The target is a nucleotidyl transferase of the AbiEii/AbiGii toxin family, from Propionibacteriaceae: MPSAQREAWLLAGRLYQRVPGGWTIVGGQMVQFHGWRAGAVPTRATTDLDAGIAARANPSAFPSISGAVQELGLRPVLHPSGVEHRWYKKLDGGGEVRVDLLLPAGLGARGQPSANGRPGVQSHGVQWATDLSRLWILAVADHHFTVPVPSLLGAVVAKASALMNVSDRDPARHLSDIAFLAGIATAEDLSENLTSAQAARVIDAVARVTSPGVALLRLRMAMERVMRSERMKP

The starting design is an 81-residue minibinder: MSDDEFILFIFDGFDEEKIKKILKEFGFKDKEELIEKIKEAYKELKKKGKNSVSKKINKNSKLRVAVFGDILILEFILRKR

Structure prediction before any mutation:
Amino acid sequence: MPSAQREAWLLAGRLYQRVPGGWTIVGGQMVQFHGWRAGAVPTRATTDLDAGIAARANPSAFPSISGAVQELGLRPVLHPSGVEHRWYKKLDGGGEVRVDLLLPAGLGARGQPSANGRPGVQSHGVQWATDLSRLWILAVADHHFTVPVPSLLGAVVAKASALMNVSDRDPARHLSDIAFLAGIATAEDLSENLTSAQAARVIDAVARVTSPGVALLRLRMAMERVMRSERMKP
Amino acid sequence: MSDDEFILFIFDGFDEEKIKKILKEFGFKDKEELIEKIKEAYKELKKKGKNSVSKKINKNSKLRVAVFGDILILEFILRKR
């Protein structure tokens, strides 16, 4: 594992040790993690940690987690709007590590404040990423630690929901990630119980692909089974 | 979320002694049999260009072996999901 990737995962482990709940890894690390499980990891160095905050389940999650990020030595990036969602620290040797903290969509103007009393960024996909999160023991070299990462279908759901973000400049990246995840999904992965709303979101995302391959069609069929099962319940 | 335990080990290639050590630290039984299964899976994945293979360990556990370049990845899934 490249040194920069190792540091990003160690940071996630230290964050979990300080705050052992109320968040999950999203974004590039989430996709990379499932790629590792399948032996199909894209070669990209990253020092970025993207975390989705379970603000509805835990009313102090954002202040607690942003406070812990600051105690780990990261400082907030100031935004002219007063929003805080990004923290950074320069590394010895000229690189940097970056943490993005994202709130679920639909909290309104009274969204949960940071440790500094500032509003955060609300993003589609965060709620379901946290709902479908699992705890993983990750062992790298002679170190092991716990990190929260969504299931493979949780990652698909989170990426499918991210397409709803109006500020998203690269929806093709999310669709590419969904196709990648579908291509590595096992039958066991596809058997996870999703809600009909989650399944519908994935179906809508797949519909945006002009010529879907076998893996995306297999994913769609699995989601359609979920939709049929939910309608048949008493 | 707490029903299954997922453990992911990442190694720089197949190193029998390092793998034995970490399996012992995590309390796995029949380490020699597991090592042979991992060794066979590693050889298969390196030779055929497959990315991963799953092996059932016992009734309630599964081992998934994956190779990415020179990296060996072991995933243990303990208990049903």
């Amino acid at each position: 594992m490249p040194s920069a990737q190792r540091e990003a995962w160690l940071l996630a482990g230290r964050l979990y040790q300080r705050v052992p709940g109320g968040w999950t890894i999203v974004g590039g690390q989430m996709v990379q993690f499932h790629g590792w499980r399948a032996g199909a990891v894209p070669t990209r160095a990253t020092t970025d940690l993207d975390a989705g905050i379970a603000a509805r389940a835990n009313p102090s999650a954002f202040p607690s987690i942003s406070g812990a990020v600051q105690e780990l030595g990261l400082r907030p990036v100031l935004h002219p709007s007063g929003v805080e969602h990004r923290w950074y620290k320069k590394l010895d040797g000229g690189g940097e590590v970056r943490v993005d903290l994202l709130l679920p969509a639909g909290l309104g103007a009274r969204g949960q404040p940071s440790a500094n009393g500032r509003p955060g960024v609300q993003s589609h996909g965060v709620q379901w990423a946290t709902d479908l999160s699992r705890l993983w023991i990750l062992a790298v070299a002679d170190h092991h630690f716990t990190v929260p990462v969504p299931s493979l279908l949780g990652a698909v759901v989170a990426k499918a929901s991210a397409l709803m973000n109006v500020s998203d400049r690269d929806p093709a990246r999310h669709l590419s990630d969904i196709a990648f995840l579908a291509g590595i999904a096992t039958a066991e992965d596809l058997s996870e119980n999703l809600t009909s709303a989650q399944a519908a979101r994935v179906i809508d995302a797949v519909a945006r692909v002009t010529s879907p391959g076998v893996a995306l069609l297999r994913l769609r069929m699995a989601m359609e089974r979920v939709m049929r099962s939910e309608r048949m319940k008493p | 979320m707490s029903d299954d335990e997922f453990i992911l080990f990442i190694f720089d290639g197949f190193d029998e002694e390092k793998i034995k050590k970490i399996l012992k630290e995590f309390g796995f039984k029949d380490k020699e049999e597991l090592i042979e299964k991992i060794k066979e899976a590693y050889k298969e994945l390196k030779k055929k260009g497959k990315n991963s293979v799953s092996k059932k360990i016992n009734k309630n556990s599964k081992l998934r072996v994956a190779v990415f370049g020179d990296i060996l990845i072991l995933e243990f899934i303990l208990r049903k999901r």

The site centers on a target strand running from R134 to V140 and a neighboring helix that carries F33, W36 and R37. The binder's first strand pairs with the target strand through backbone hydrogen bonds to I137 and A139, while its other strands cover the helix and the loop after it. All structures and binding effects described here are inferred by computation, not observed in experiments. Each variant is made from, and compared with, the baseline, meaning the best design so far. Swaps always refer to binder residues.

How does a variant with E5→W, L8→A and R64→E compare with the start? On the binder's first strand, E5 grazes target I137, and L8 nestles against target F33, R37 and L138. R64, on the third strand, hydrogen-bonds to the backbone of target R37, close to its like charge.

Result: It ranks lower, and the baseline stays. The variant cannot be placed reliably on the target. Alanine may leave a gap where leucine sat, but the three swaps cannot be judged separately.

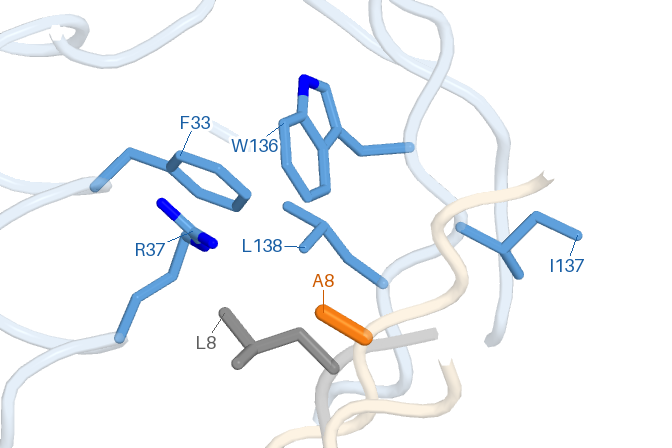
L8→A beside target F33, R37, W136, I137 and L138, with the old side chain in gray, the new one in orange and target residues in blue. In every panel, a dashed line is a polar contact in that particular model; only those that persist from model to model count as bonds in the text.

What does I22→R do? I22 sits on the binder's first helix, only just reaching target A139 and A141.

Result: The swap is computed to be highly favorable, and this variant becomes the baseline. R22 hydrogen-bonds to the backbone of target A141 and H143 and rests against D142. Elsewhere, binder F26 gains contact with target A139, I71 with W36, and E75 with W136. Arginine's length and hydrogen-bond donors probably let it engage backbone oxygens that isoleucine cannot use.

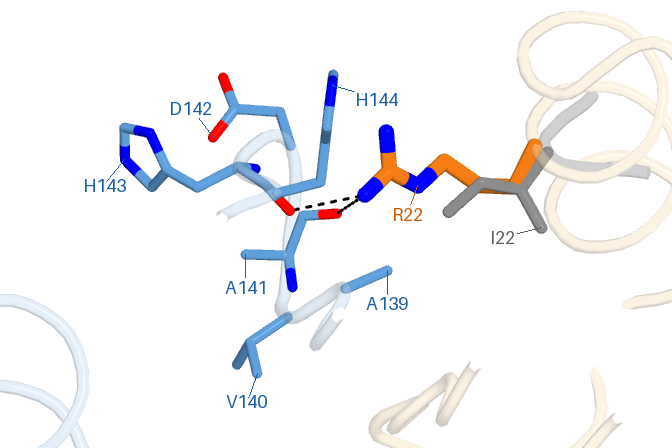
I22→R alongside target residues A139 through H144.

What follows from combining F26→W, V67→Q and E75→Y? F26, on the first helix, covers target I137, A139 and H144. V67, on the third strand, brushes target G39. E75, on the fourth, forms a salt bridge with target R37 and touches W136.

Result: The variant ranks far lower and is dropped. W26 loses target A139, Q67 makes no lasting contact, and Y75 lies against R37 without a charge to pair with it. The bridge from binder K62 to target E188 also disappears. The lost charge pairs plausibly contribute, though no swap is isolated.

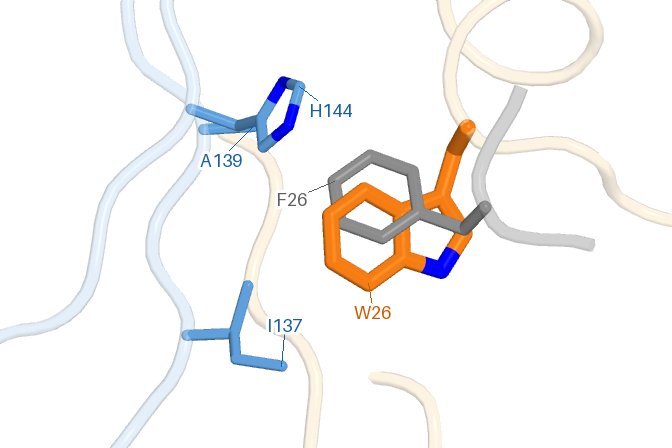
F26→W with target I137, A139 and H144.

How do F6→R, G13→S and V67→L fare together? F6, on the first strand, lies against target R134 and W136, and its backbone bonds to I137. G13 is in a loop with no regular target contact, and V67 skims target G39.

Result: This variant ranks higher, and all three swaps join the baseline. R6 keeps the contacts of F6, despite bringing a like charge near target R134, while S13 and L67 add none. Binder I10 gains contact with target M1, and a bridge from binder R79 to target E188 is lost. These changes do not explain the improvement or show which swap is responsible.

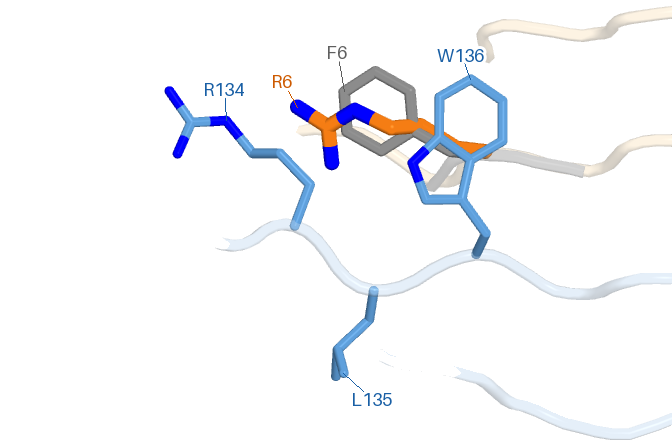
F6→R with target R134, L135 and W136.

Does I19→V matter? I19 is on the first helix and has no consistent contact with the target.

Result: The ranking is essentially unchanged, so the baseline stays. V19 also stays clear of the target, and trimming a methyl group here seems tolerated. The bridge from binder R79 to target E188 returns without evident benefit.

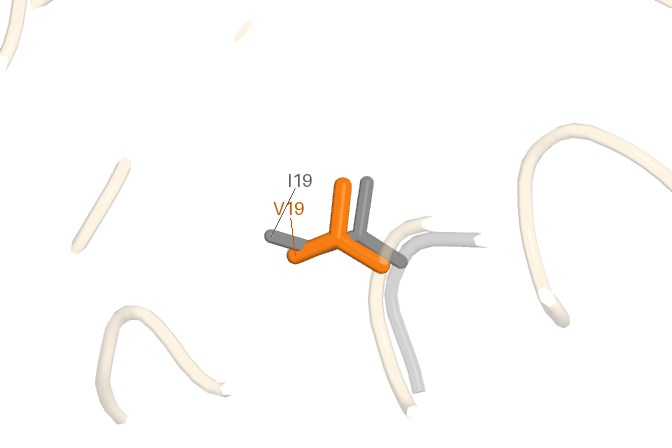
I19→V, with no target residue near enough to be drawn.

What happens with F9→H? F9 lies in the paired first strand, with its ring against target A139.

Result: This swap is computed to be strongly unfavorable and is not kept. The binder adopts a different pose, in which H9 meets target D142. The smaller, more polar ring probably fails to supply the hydrophobic packing that helps seat the strand.

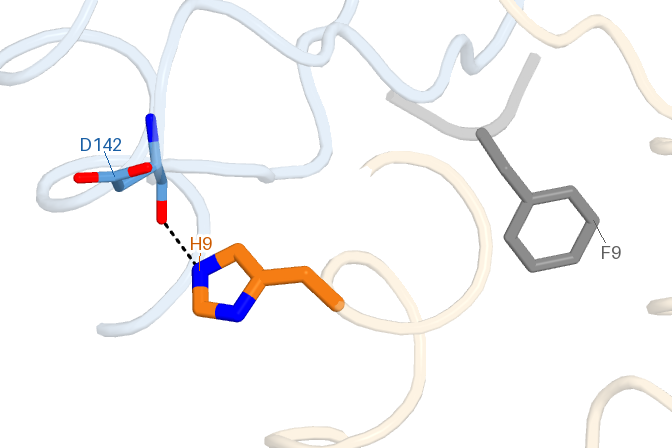
F9→H near target D142, with the old binder overlaid on the new pose.

What is the effect of S2→D? S2 is in the loop at the binder's N-terminus and makes no persistent target contact.

Result: The variant ranks about level with the baseline, which is retained. D2 comes just within reach of target R134. The charges are complementary, but a glancing encounter at a chain end probably contributes little.

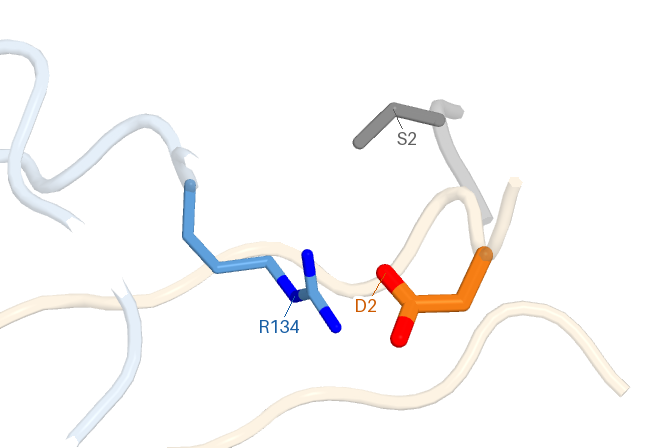
S2→D near target R134, with the old binder overlaid on the new pose.

How does S52→Y compare? S52, on the second strand, is in slight contact with target A38.

Result: The computed effect is neutral, and the swap is left out. Y52 makes fuller contact with target A38, and binder L8 picks up target W136. Binder R64 gives up A38 for a hydrogen bond to the backbone of target R37. The added ring may simply trade one contact for another.

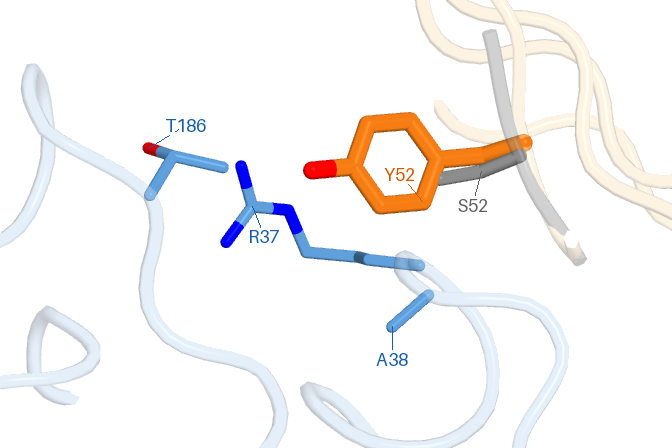
S52→Y with target R37, A38 and T186.

What about F26→L? In the baseline, the F26 ring spans target I137, A139 and H144.

Result: There is no appreciable shift in rank, and the baseline keeps F26. L26 retains only target H144, and binder I10 loses target V140. A smaller hydrophobic side chain apparently suffices here, even with less coverage.

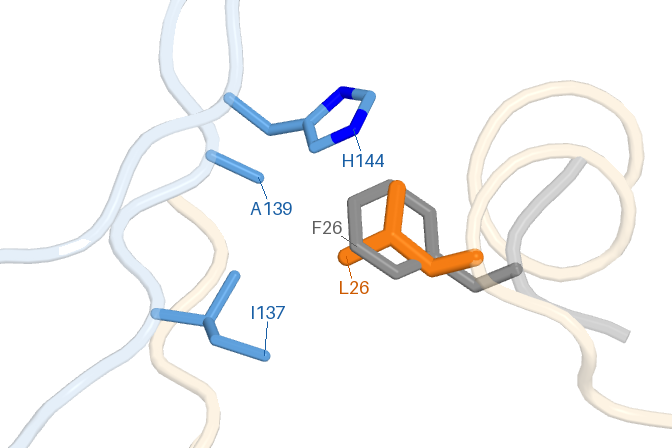
F26→L with target I137, A139 and H144.

Where does a variant with N58→S, N60→D and F68→I rank? N58, on the second strand, and N60, in the following loop, have no stable target contacts. F68, on the third strand, rests on target W36, G39 and V41.

Result: It ranks far lower and is set aside. No dependable bound arrangement emerges. Only one swap alters a direct contact, but the other two could affect the binder's own shape, so this variant leaves the cause open.

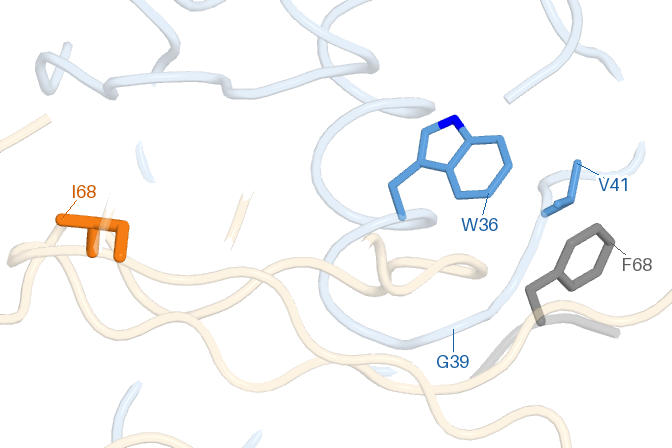
F68→I with target W36, G39 and V41, the variant overlaid on the earlier design's pose.

What does E75→K do on its own? E75 pairs with the positive charge of target R37 and also contacts W136.

Result: The charge reversal is computed to be very unfavorable, and E75 stays. K75 still lies against target R37, but the salt bridge is gone. Binder E5 loses target I137, I10 loses L138, and K62 loses its bridge to E188. Replacing attraction with repulsion likely unsettles the wider interface. The earlier Y75 variant, which also lacked this acid, fits that reading.

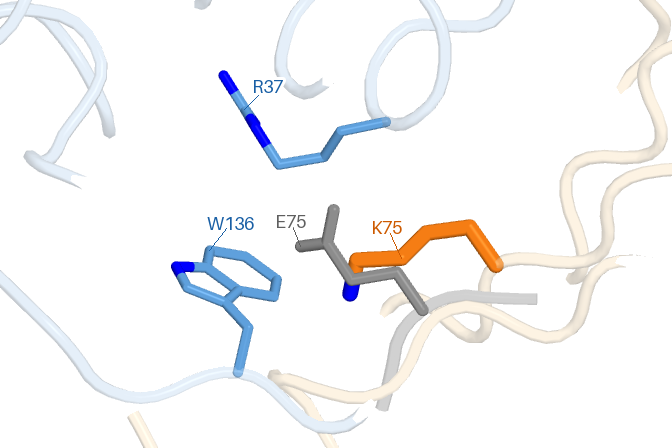
E75→K with target R37 and W136.

How does the combination of L8→D, F9→Y and S52→Y fare? L8 sits among target F33, R37 and L138, F9 covers target A139, and S52 grazes target A38.

Result: The variant ranks well below the baseline and is discarded. Its position on the target is left uncertain. Since S52→Y was neutral alone, suspicion falls on the first strand. Aspartate would put a charge against hydrophobic target F33 and L138, and tyrosine adds a hydroxyl where polar histidine already fared poorly.

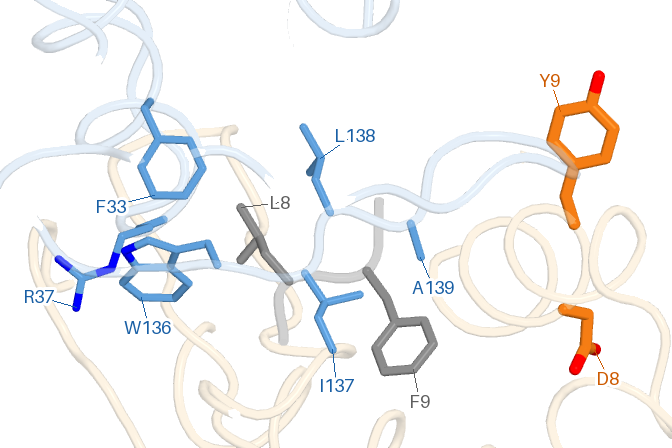
L8→D and F9→Y with target F33, R37 and W136 through A139, the variant overlaid on the earlier design's pose.

What comes of L67→M, I73→A and E75→H? L67 lightly touches target G39. On the fourth strand, I73 leans on target W36, while E75 bridges to target R37 and contacts W136.

Result: Together they are computed to be strongly unfavorable, and none is adopted. M67 remains marginal, A73 hardly reaches target W36, and binder I71 loses W36 too. H75 touches target R37 and W136 but forms no salt bridge. Thinner cover over the tryptophan and the missing acid could both contribute.

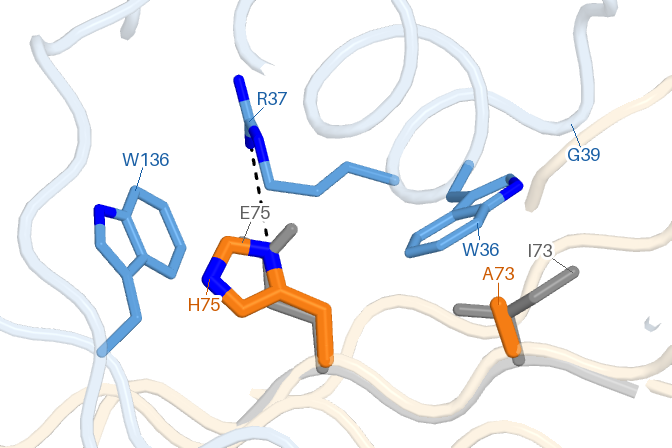
E75→H and I73→A with target W36, R37, G39 and W136.

How do I7→V, L8→I and K62→I compare with the baseline? I7, on the first strand, contacts target I137, and L8 fits against target F33, R37 and L138. K62, on the third strand, forms a salt bridge with target E188.

Result: The variant ranks lower, so the baseline holds. V7 and I8 keep their partners, and I8 adds target W136, but I62 no longer engages the target. Binder I10 loses target M1 and W36, and binder R6 moves from target R134 toward the like charge of R37. Either the lost bridge or altered strand packing might account for the drop.

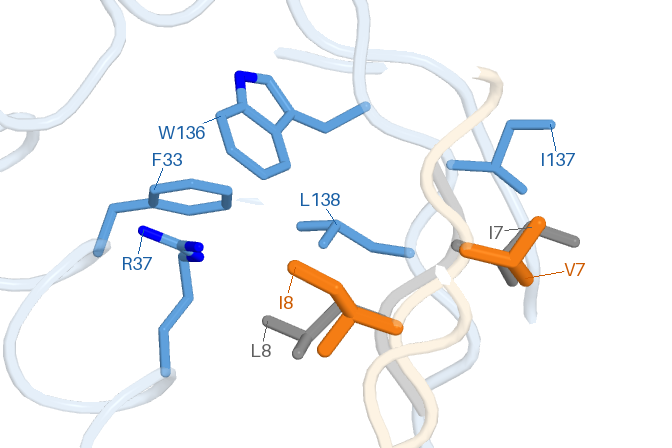
L8→I and I7→V with target F33, R37, W136, I137 and L138.

What does F68→I do alone? The F68 ring contacts target W36, G39 and V41.

Result: It ranks about the same, and the baseline is unchanged. I68 keeps target W36 and G39 but loses V41, with mixed gains and losses elsewhere. An aromatic ring seems dispensable here. The earlier drop with this swap therefore probably involves N58→S, N60→D or the combination.

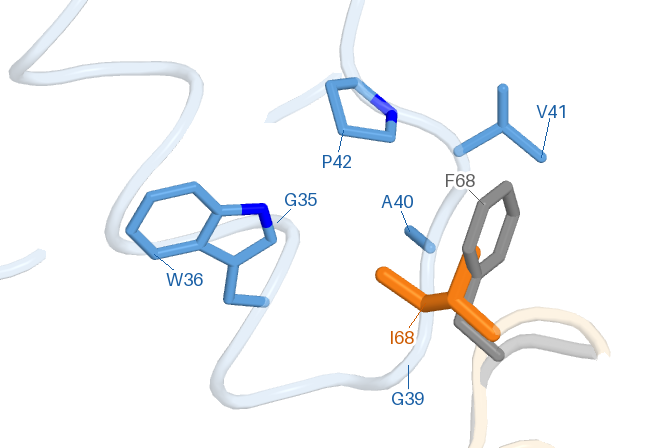
F68→I with target G35, W36 and G39 through P42.

What is the outcome of E5→D, F26→R and R64→M? E5 lies against target I137, and F26 covers target I137, A139 and H144. R64 touches target A38 and sits near the like charge of R37.

Result: The set is computed to be highly unfavorable and is not carried forward. The modelling yields no trustworthy placement. Position 26 accepted leucine, but a charged arginine may suit this largely nonpolar patch poorly. The other swaps could share the blame.

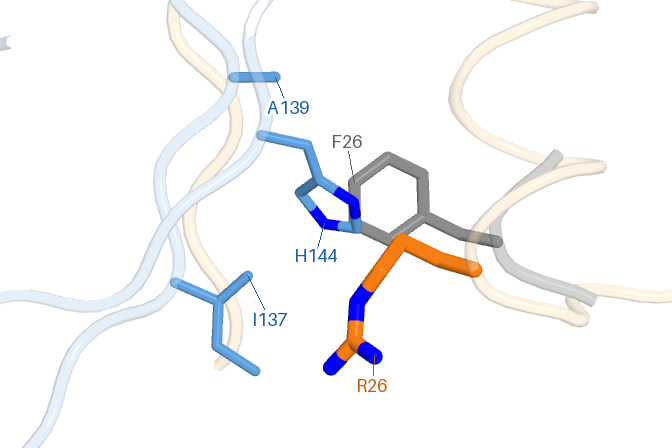
F26→R with target I137, A139 and H144.

How does a variant carrying L8→K, D12→Y and S52→L fare? L8 is lodged against target F33, R37 and L138. D12, in a loop, brushes target M1, and S52 just reaches target A38.

Result: It ranks much lower, leaving the baseline in place. The binder finds no well-defined position on the target. Lysine would bring a positive charge beside target R37 and onto a hydrophobic patch, a plausible cause, although it is not tested alone.

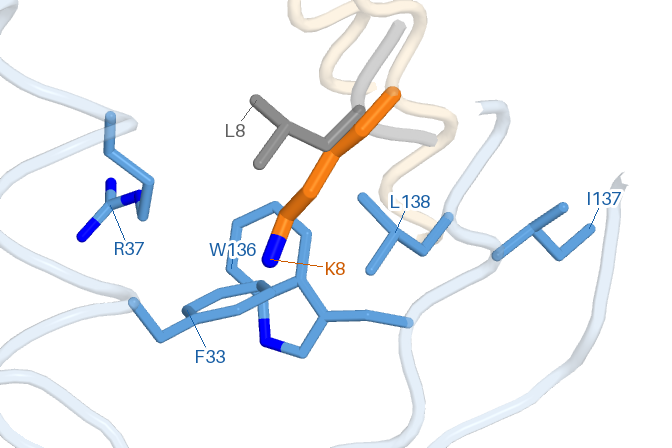
L8→K with target F33, R37, W136, I137 and L138, the variant overlaid on the earlier design's pose.

The best design overall carries I22→R together with F6→R, G13→S and V67→L. It ranks far higher than the start, and its interface is predicted with confidence.

Its sequence is: MSDDERILFIFDSFDEEKIKKRLKEFGFKDKEELIEKIKEAYKELKKKGKNSVSKKINKNSKLRVALFGDILILEFILRKR

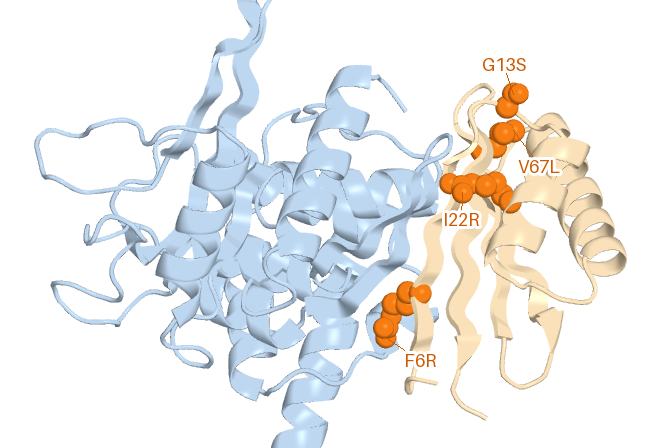
The whole final complex, with the target in pale blue, the binder in pale orange and side chains that differ from the start as orange spheres.

For this target, the predictions favor a binder strand that pairs with the backbone of target I137 and A139 and carries hydrophobic side chains at positions 7 to 10. Phenylalanine at 9 is strongly preferred to histidine. Leucine at 8 looks the safest fit against target F33, R37 and L138, since every variant replacing it ranks lower, though always with other swaps present.

Around that strand, the predictions favor arginine at binder position 22, to reach the backbone of target A141 and H143, and glutamate at 75, to pair with target R37. Binder positions 26 and 68 accept smaller hydrophobic residues. On less direct evidence, binder I73 is worth keeping against target W36, as is K62 opposite target E188. The changes to avoid are removing or reversing the charge at 75, making position 9 more polar and, more tentatively, putting a charge at 8 or 26.